# Mutating a minibinder against a PadR regulator

The target is a PadR N-terminal domain-containing transcription regulator from the Terrabacteria group. Its site is a largely helical surface bordered by loops and strands, and a 70-residue minibinder lays two helices across it.

Target sequence: MIDVESVKKLMPLTETSFYVLISLLEPLHGYGIMQKVEHLSKGRILFGPGTLYGAMNNLQSLGLIHLYTEAGDQDRRKVYLITEKGNTLLRLEMARLEEMLKNARALIQKAERGEGNEC

Starting binder: SDELRKLQDLYDNNRREREGLLRKAERAEADAAAHGASAAERLQIESLRDLLEAGEYYMGKLQRRIRALQ

Predicted starting complex, target first:
């Protein structure tokens, strides 16, 4: 049972946390996460394995991701997956970002119409 | 070149972070050998090993890119 109000207190997400969470919409191990975050951020998020470890620990301690073991992988390889709480937070953060973009676009468009109507 | 310098800096940072994780893993493994480990502590050790491997792969990738620019 997800308490939405407690999840809201975790916003806003850092850019790193956001990209780690969306990367883990599918099960991935550490190298997979590093590759996907680098790809999605077009190299803007530059971190090493220690930085990723710290971010993963924090997200795990908050219940946003968890260890996930697929059949046949349990003897060697740890994979991670987003939790339902993490999904809820991600959806709330996306709504926040969409609102911000909507407002910015509206105000920028208004300013451009004011300049374009000058004559 | 700025590209070569940025790659070298990223490699050095990754190496330092990986060295820190290695020491942390060695300490956790030694503690586990001496005192046993809880389920949570065993998961921590496995996470450390996973990210050590990830860092090694990433360093190899960076090294190849650096060589291509030299």
């Amino acid at each position: 049972m997800i308490d939405v109000e407690s999840v809201k207190k975790l916003m806003p997400l850092t850019e790193t946390s956001f990209y780690v969470l969306i990367s883990l919409l599918e099960p991935l191990h550490g190298y997979g996460i590093m590759q996907k975050v680098e790809h999605l951020s077009k190299g803007r998020i530059l971190f090493g394995p220690g930085t990723l470890y710290g971010a993963m620990n924090n997200l795990q301690s908050l219940g946003l991701i968890h260890l996930y073991t697929e059949a046949g992988d349990q003897d060697r390889r740890k994979v991670y997956l987003i939790t339902e709480k993490g999904n809820t937070l991600l959806r709330l953060e996306m709504a926040r970002l969409e609102e911000m973009l909507k407002n910015a676009r509206a105000l920028i468009q208004k300013a451009e119409r004011g300049e374009g109507n000058e004559c | 070149s700025d590209e070569l310098r940025k790659l070298q800096d990223l490699y050095d940072n990754n190496r330092r972070e990986r060295e820190g994780l290695l020491r942390k893993a060695e300490r956790a493994e030694a503690d586990a050998a001496a005192h046993g480990a809880s389920a949570a502590e065993r998961l921590q050790i496995e996470s450390l090993r996973d990210l050590l491997e990830a860092g090694e792969y990433y360093m190899g990738k960076l090294q190849r890119r650096i060589r291509a620019l030299q």

The site includes the target's G48, P49, G50 and T51, where a loop runs into the helix bearing Y53. Target residues G30, Y31, M34 and E38 lie on another helix, and L67, K78 and Y80 on strands. Nothing here is measured: every structure and outcome is a prediction.

All mutations are in the binder. Each variant is built on and compared with the baseline, meaning the best design so far.

## S47Q

Q: Would S47Q, on the second helix, count as an affinity-maturing mutation?

A: No, predicted affinity stays about flat. Serine hydrogen-bonds to target Y80, whereas the longer glutamine rests against target Y53 and bonds to Q60. Elsewhere, binder K61 loses its salt bridge to target E38. Gains and losses may cancel, and the baseline keeps serine.

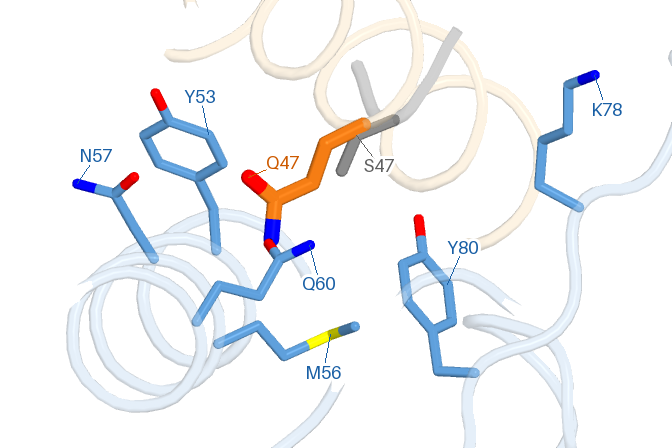
S47Q near target Y53, Q60 and Y80, with the old side chain gray, the new one orange and target residues blue. Throughout, dashed lines are the polar contacts of just the one model drawn; the description keeps to bonds found in a majority of the models.

## E17S

Q: What happens to affinity when E17S is introduced into the first helix?

A: Predicted affinity falls sharply. Glutamate hydrogen-bonds to the target backbone at G48, G50 and T51, and to the T51 side chain. A carboxylate suits the start of a helix, where backbone NH groups lack partners. Serine is short and uncharged, and the variant cannot be placed reliably. E17 stays.

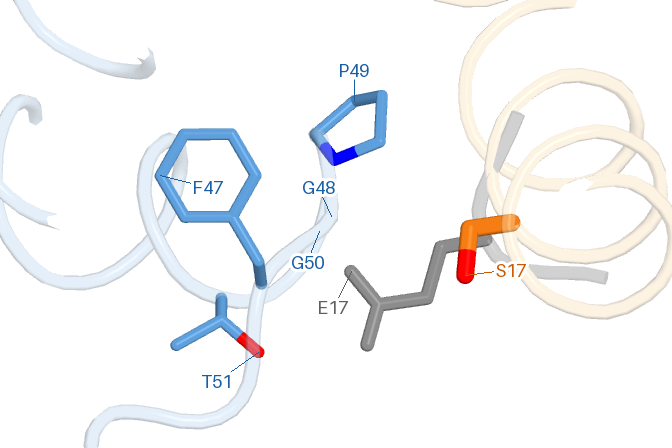
E17S beside the target stretch from F47 to T51.

## E46F

Q: If E46F were the only difference from the baseline, would binding remain the same?

A: No, it is predicted to increase. On the second helix, glutamate lies against target K78 without forming a salt bridge. Phenylalanine keeps that contact and also reaches target L67, probably covering nonpolar strand surface that suits a ring better than a charge. E46F joins the baseline.

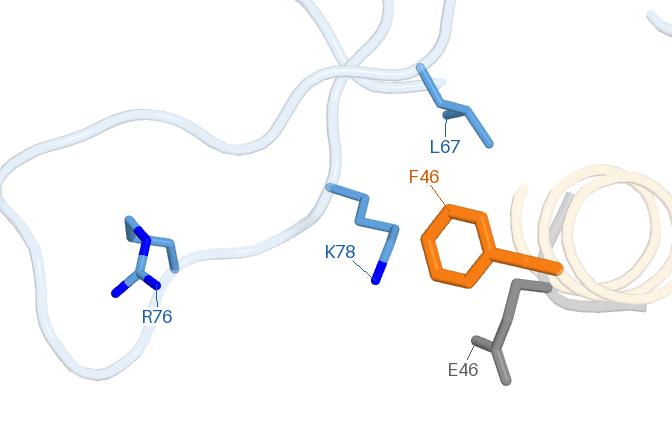
E46F with target L67, R76 and K78.

## E17I

Q: Does E17I mature affinity?

A: No, it severely erodes predicted affinity. Glutamate fits against target G48 through T51 and hydrogen-bonds to G50 and T51. Isoleucine's hydrocarbon side chain cannot make those bonds, which may be why no dependable complex emerges. The mutation is dropped.

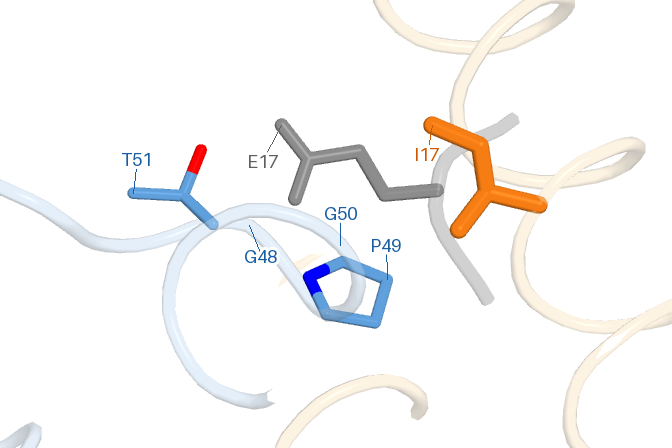
E17I facing target G48, P49, G50 and T51.

## G55W

Q: How does affinity respond to G55W on the second helix?

A: Computed affinity falls steeply. Glycine only grazes target P49, while tryptophan presses against it and the binder shifts. Binder Y57 gains contacts with target M34 and E38, and binder Y58 with target F47. However, binder L10 leaves target L46, and binder E17 stops resting on target G48 and P49. The bulky ring seems to lever the first helix out of place, so glycine stays.

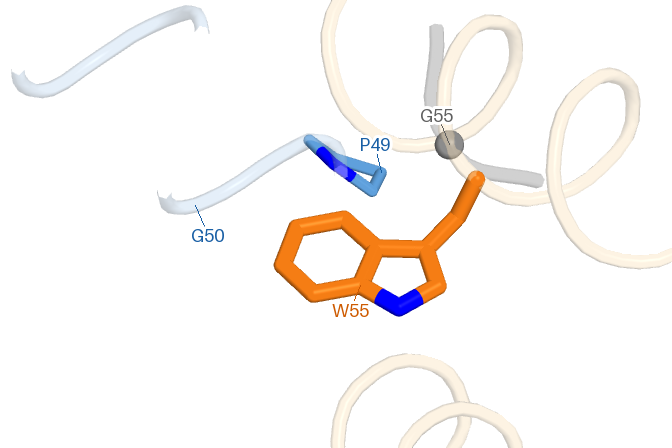
G55W next to target P49 and G50.

## Y58V

Q: With Y58V as the only change, would binding stay the same?

A: No, it is expected to decrease. From the second helix, tyrosine lies against target Y31 and M34 and hydrogen-bonds to E38, while valine scarcely reaches M34. Binder A54 trades target G30 for M34, and binder L10 loses target L46. Valine is probably too short to span this face, and the baseline keeps Y58.

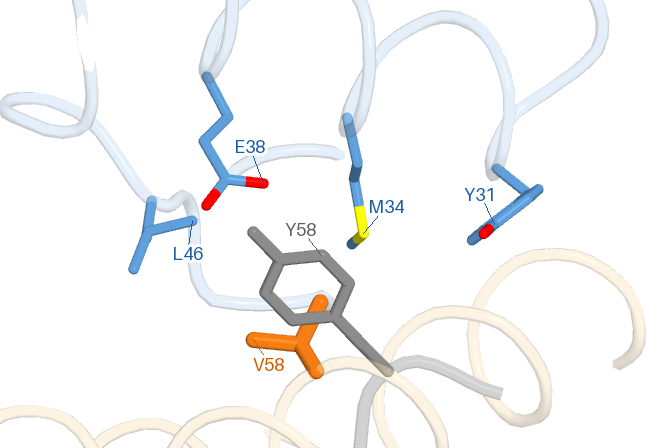
Y58V among target Y31, M34, E38 and L46.

## E17Y

Q: Would E17Y be considered affinity-maturing?

A: No, modelled affinity erodes greatly. The glutamate's bonds to target G50 and T51 give way to an uncertain binding arrangement. Tyrosine offers a hydroxyl, but on a large, neutral ring that presumably cannot imitate a carboxylate here. The baseline is unchanged.

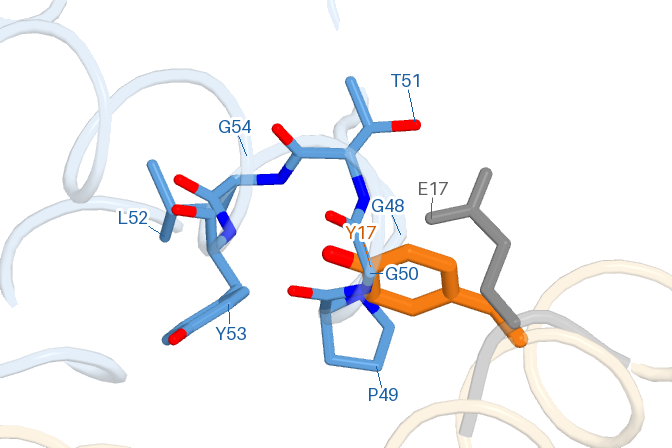
E17Y overlaid on the baseline pose, with target G48 through G54.

## E17T

Q: What does E17T do to affinity?

A: Predicted affinity drops a long way, and the binder's position becomes uncertain. Threonine can form hydrogen bonds, but it lacks the reach and charge that seem to let glutamate hold target G50 and T51. Polarity alone appears insufficient, and E17 is retained.

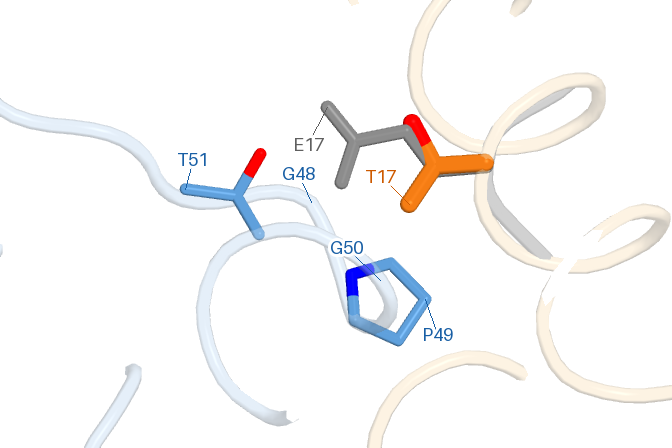
E17T superimposed on the baseline pose, beside target G48 through T51.

## L21S

Q: If L21S alone were introduced, would binding be unchanged?

A: No, it is predicted to decrease sharply. One helical turn from binder E17, leucine covers target P49, G50 and Y53. With serine, no trustworthy placement is found. A small polar group probably leaves the proline and tyrosine rings without their hydrophobic partner. Leucine stays.

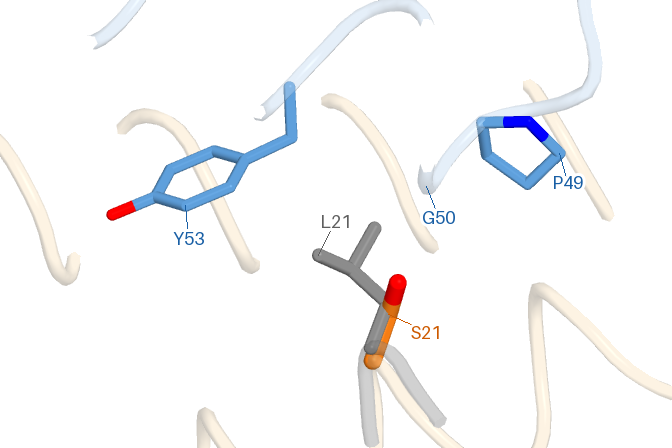
L21S laid onto the baseline pose, with target P49, G50 and Y53.

## G55A

Q: Is G55A an affinity-maturing mutation?

A: No, it erodes predicted affinity heavily. Glycine just brushes target P49, and adding a single methyl group leaves the complex poorly defined. Taken with the tryptophan variant, this suggests that the fit allows no room for a side chain. Glycine is kept.

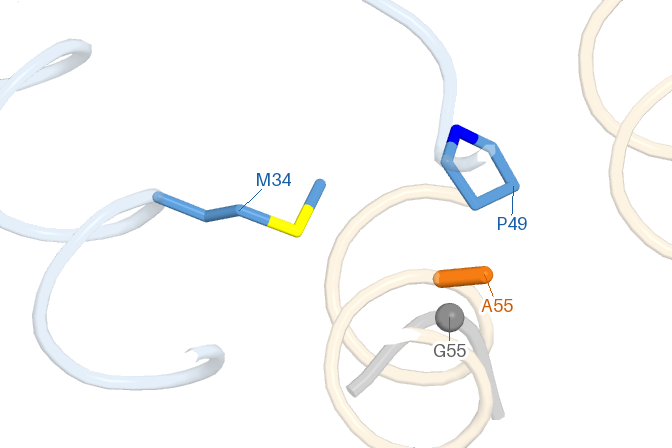
G55A with target M34 and P49.

## L48E

Q: What happens to affinity when L48E enters the second helix?

A: Modelled affinity plunges. Leucine sits against target Y53, as do binder L21 and L51, whereas the glutamate variant has no reliable docking arrangement. A likely reason is the cost of stripping water from a charge inside this hydrophobic cluster. The mutation is discarded.

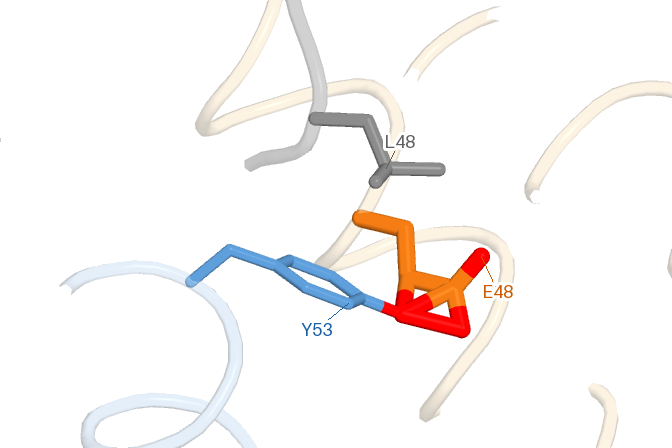
L48E beside target Y53.

## E17S with F46 present

Q: If E17S were the only difference from the baseline that carries F46, would binding remain the same?

A: No, a large decrease is again predicted. This time serine is placed and keeps a hydrogen bond to the target G50 backbone, but it loses glutamate's bonds to target T51 and its packing along G48 through T51. That remnant appears too little to anchor the helix, so E17 stays.

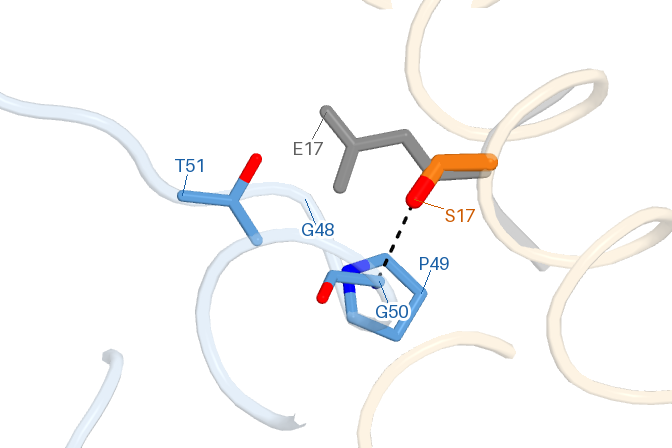
E17S alongside target G48, P49, G50 and T51.

## Y57M

Q: Would Y57M, on the second helix, mature affinity?

A: Yes, predicted affinity improves greatly. Tyrosine and methionine both lie against target Y31, so the contacts alone do not explain the gain. A flexible, nonaromatic side chain may settle against that ring more comfortably. Y57M is carried forward with E46F.

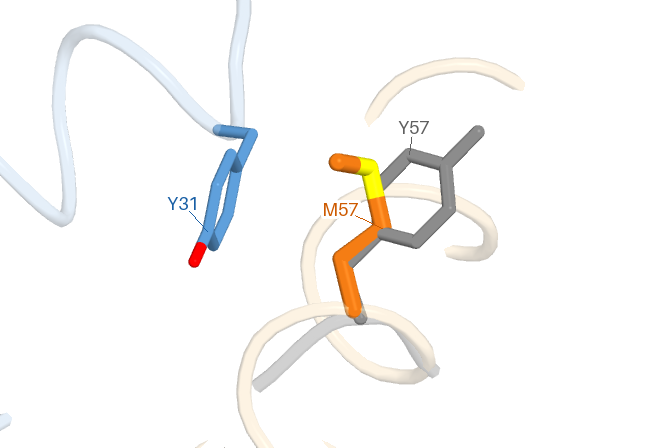
Y57M next to target Y31.

## D50L

Q: Where does affinity go when D50L is introduced?

A: Computed affinity falls drastically. Aspartate, on the second helix, hydrogen-bonds to the backbone of target G30, at the start of another helix. Leucine's side chain cannot supply this bond, and the variant's placement is doubtful. It may leave a backbone group covered but unpaired. D50 remains.

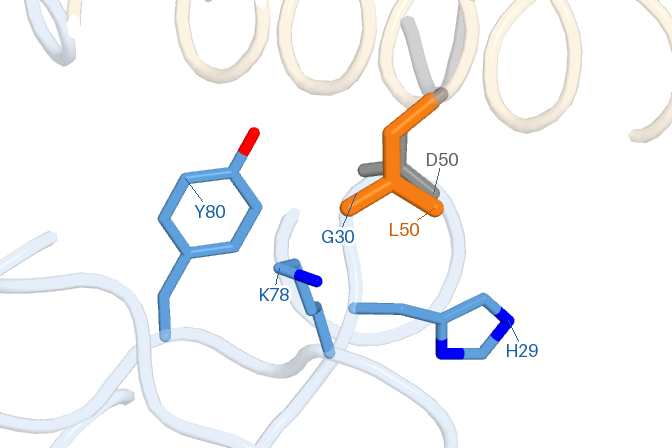
D50L overlaid on the baseline pose, with target H29, G30, K78 and Y80.

## L43I

Q: Would binding remain the same with only L43I changed?

A: Yes, it is expected to stay about the same. Leucine, early in the second helix, contacts target L67 and K78, while isoleucine only skims target Q60 and L67. The looser contact seems to cost little, suggesting a peripheral position. The baseline keeps leucine.

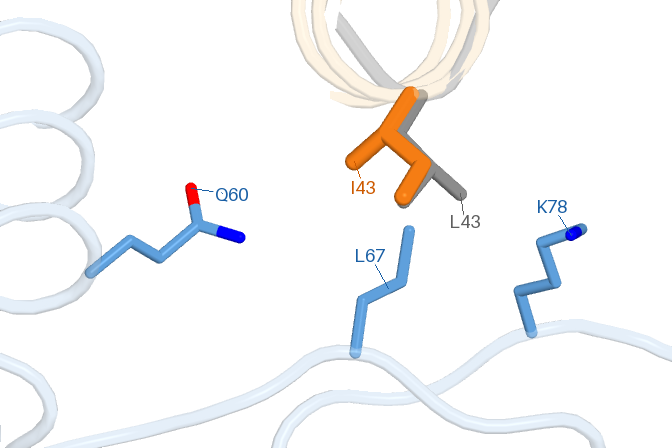
L43I near target Q60, L67 and K78.

## S47L

Q: Does S47L qualify as affinity-maturing?

A: Yes, it matures predicted affinity. Serine touches target Y53 and hydrogen-bonds to Y80. Leucine gives up the bond but nestles among target Y53, M56, N57 and Y80. Binder Q44, F46 and L51 also gain packing against target Y53, Y80 and M56, respectively. Since glutamine made little difference on an earlier baseline, nonpolar bulk probably matters more than length alone. S47L enters the baseline.

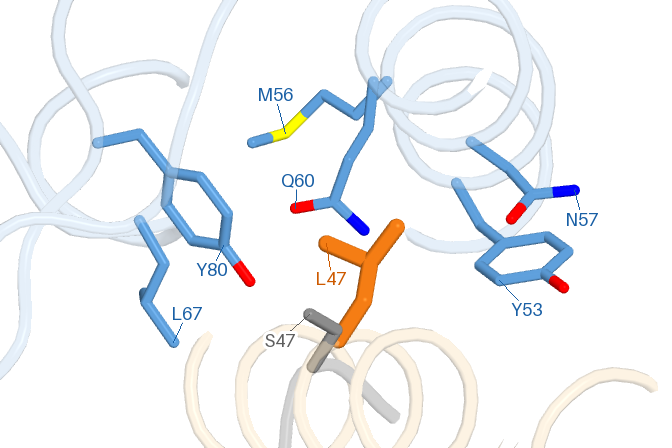
S47L among target Y53, M56, N57 and Y80.

## M57L

Q: What happens to affinity with M57L?

A: Predicted affinity holds roughly steady. Leucine rests on target Y31 as methionine does, suggesting that a medium-sized aliphatic side chain is enough and the sulfur is dispensable. Methionine stays in the baseline.

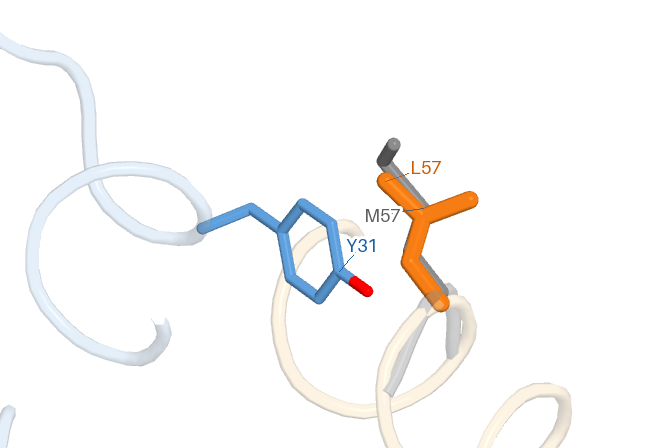
M57L facing target Y31.

## A54M

Q: If A54M were the sole difference, would binding remain the same?

A: No, it is predicted to decrease greatly. Alanine, on the second helix, fits against target G30 and Y31, and methionine extends to target M34, P49 and L52 as well. Binder D50 gains packing and a hydrogen bond with target Y80, but binder K61 loses its salt bridge to target E38. The extra contacts may reflect crowding of a tight space. Alanine is kept.

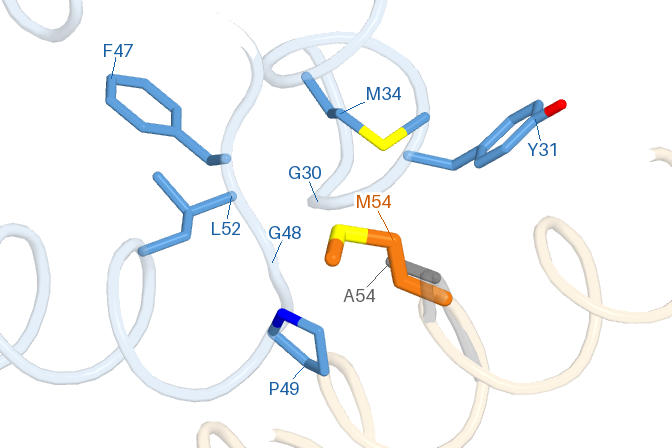
A54M amid target G30, Y31, M34, P49 and L52.

## E46F, S47L and Y57M together

The best design carries E46F, S47L and Y57M. It is predicted to bind far better than the starting binder, and its interface is modelled with confidence.

Final binder: SDELRKLQDLYDNNRREREGLLRKAERAEADAAAHGASAAERLQIFLLRDLLEAGEMYMGKLQRRIRALQ

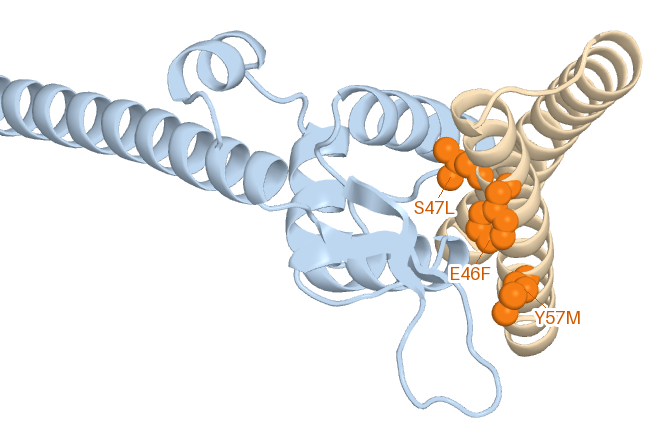
The whole final complex, with the target pale blue, the binder pale orange and the side chains from E46F, S47L and Y57M as orange spheres.

## What this target wants from a binder

The predictions favor acidic anchors where target helices begin: binder E17 at target G50 and T51, and binder D50 at target G30. Every replacement tried at these positions fares far worse.

Around target Y53, they favor a hydrophobic cluster of binder leucines at 21, 47 and 48, joined by the untested L51. On the flanks, they prefer binder F46 over target L67, K78 and Y80, methionine or leucine at binder 57 against target Y31, and tyrosine over valine at binder 58. Binder 43 accepts leucine or isoleucine. Binder K61 and R65 form salt bridges with target E38, though no variant isolates their value.

The predictions argue against putting serine or a charge in place of the cluster's leucines, and against enlarging binder A54 or G55. Added bulk appears to help at binder 46 and 47, where there is surface to cover, but the smallest residues are favored where the second helix passes close to target G30 and P49.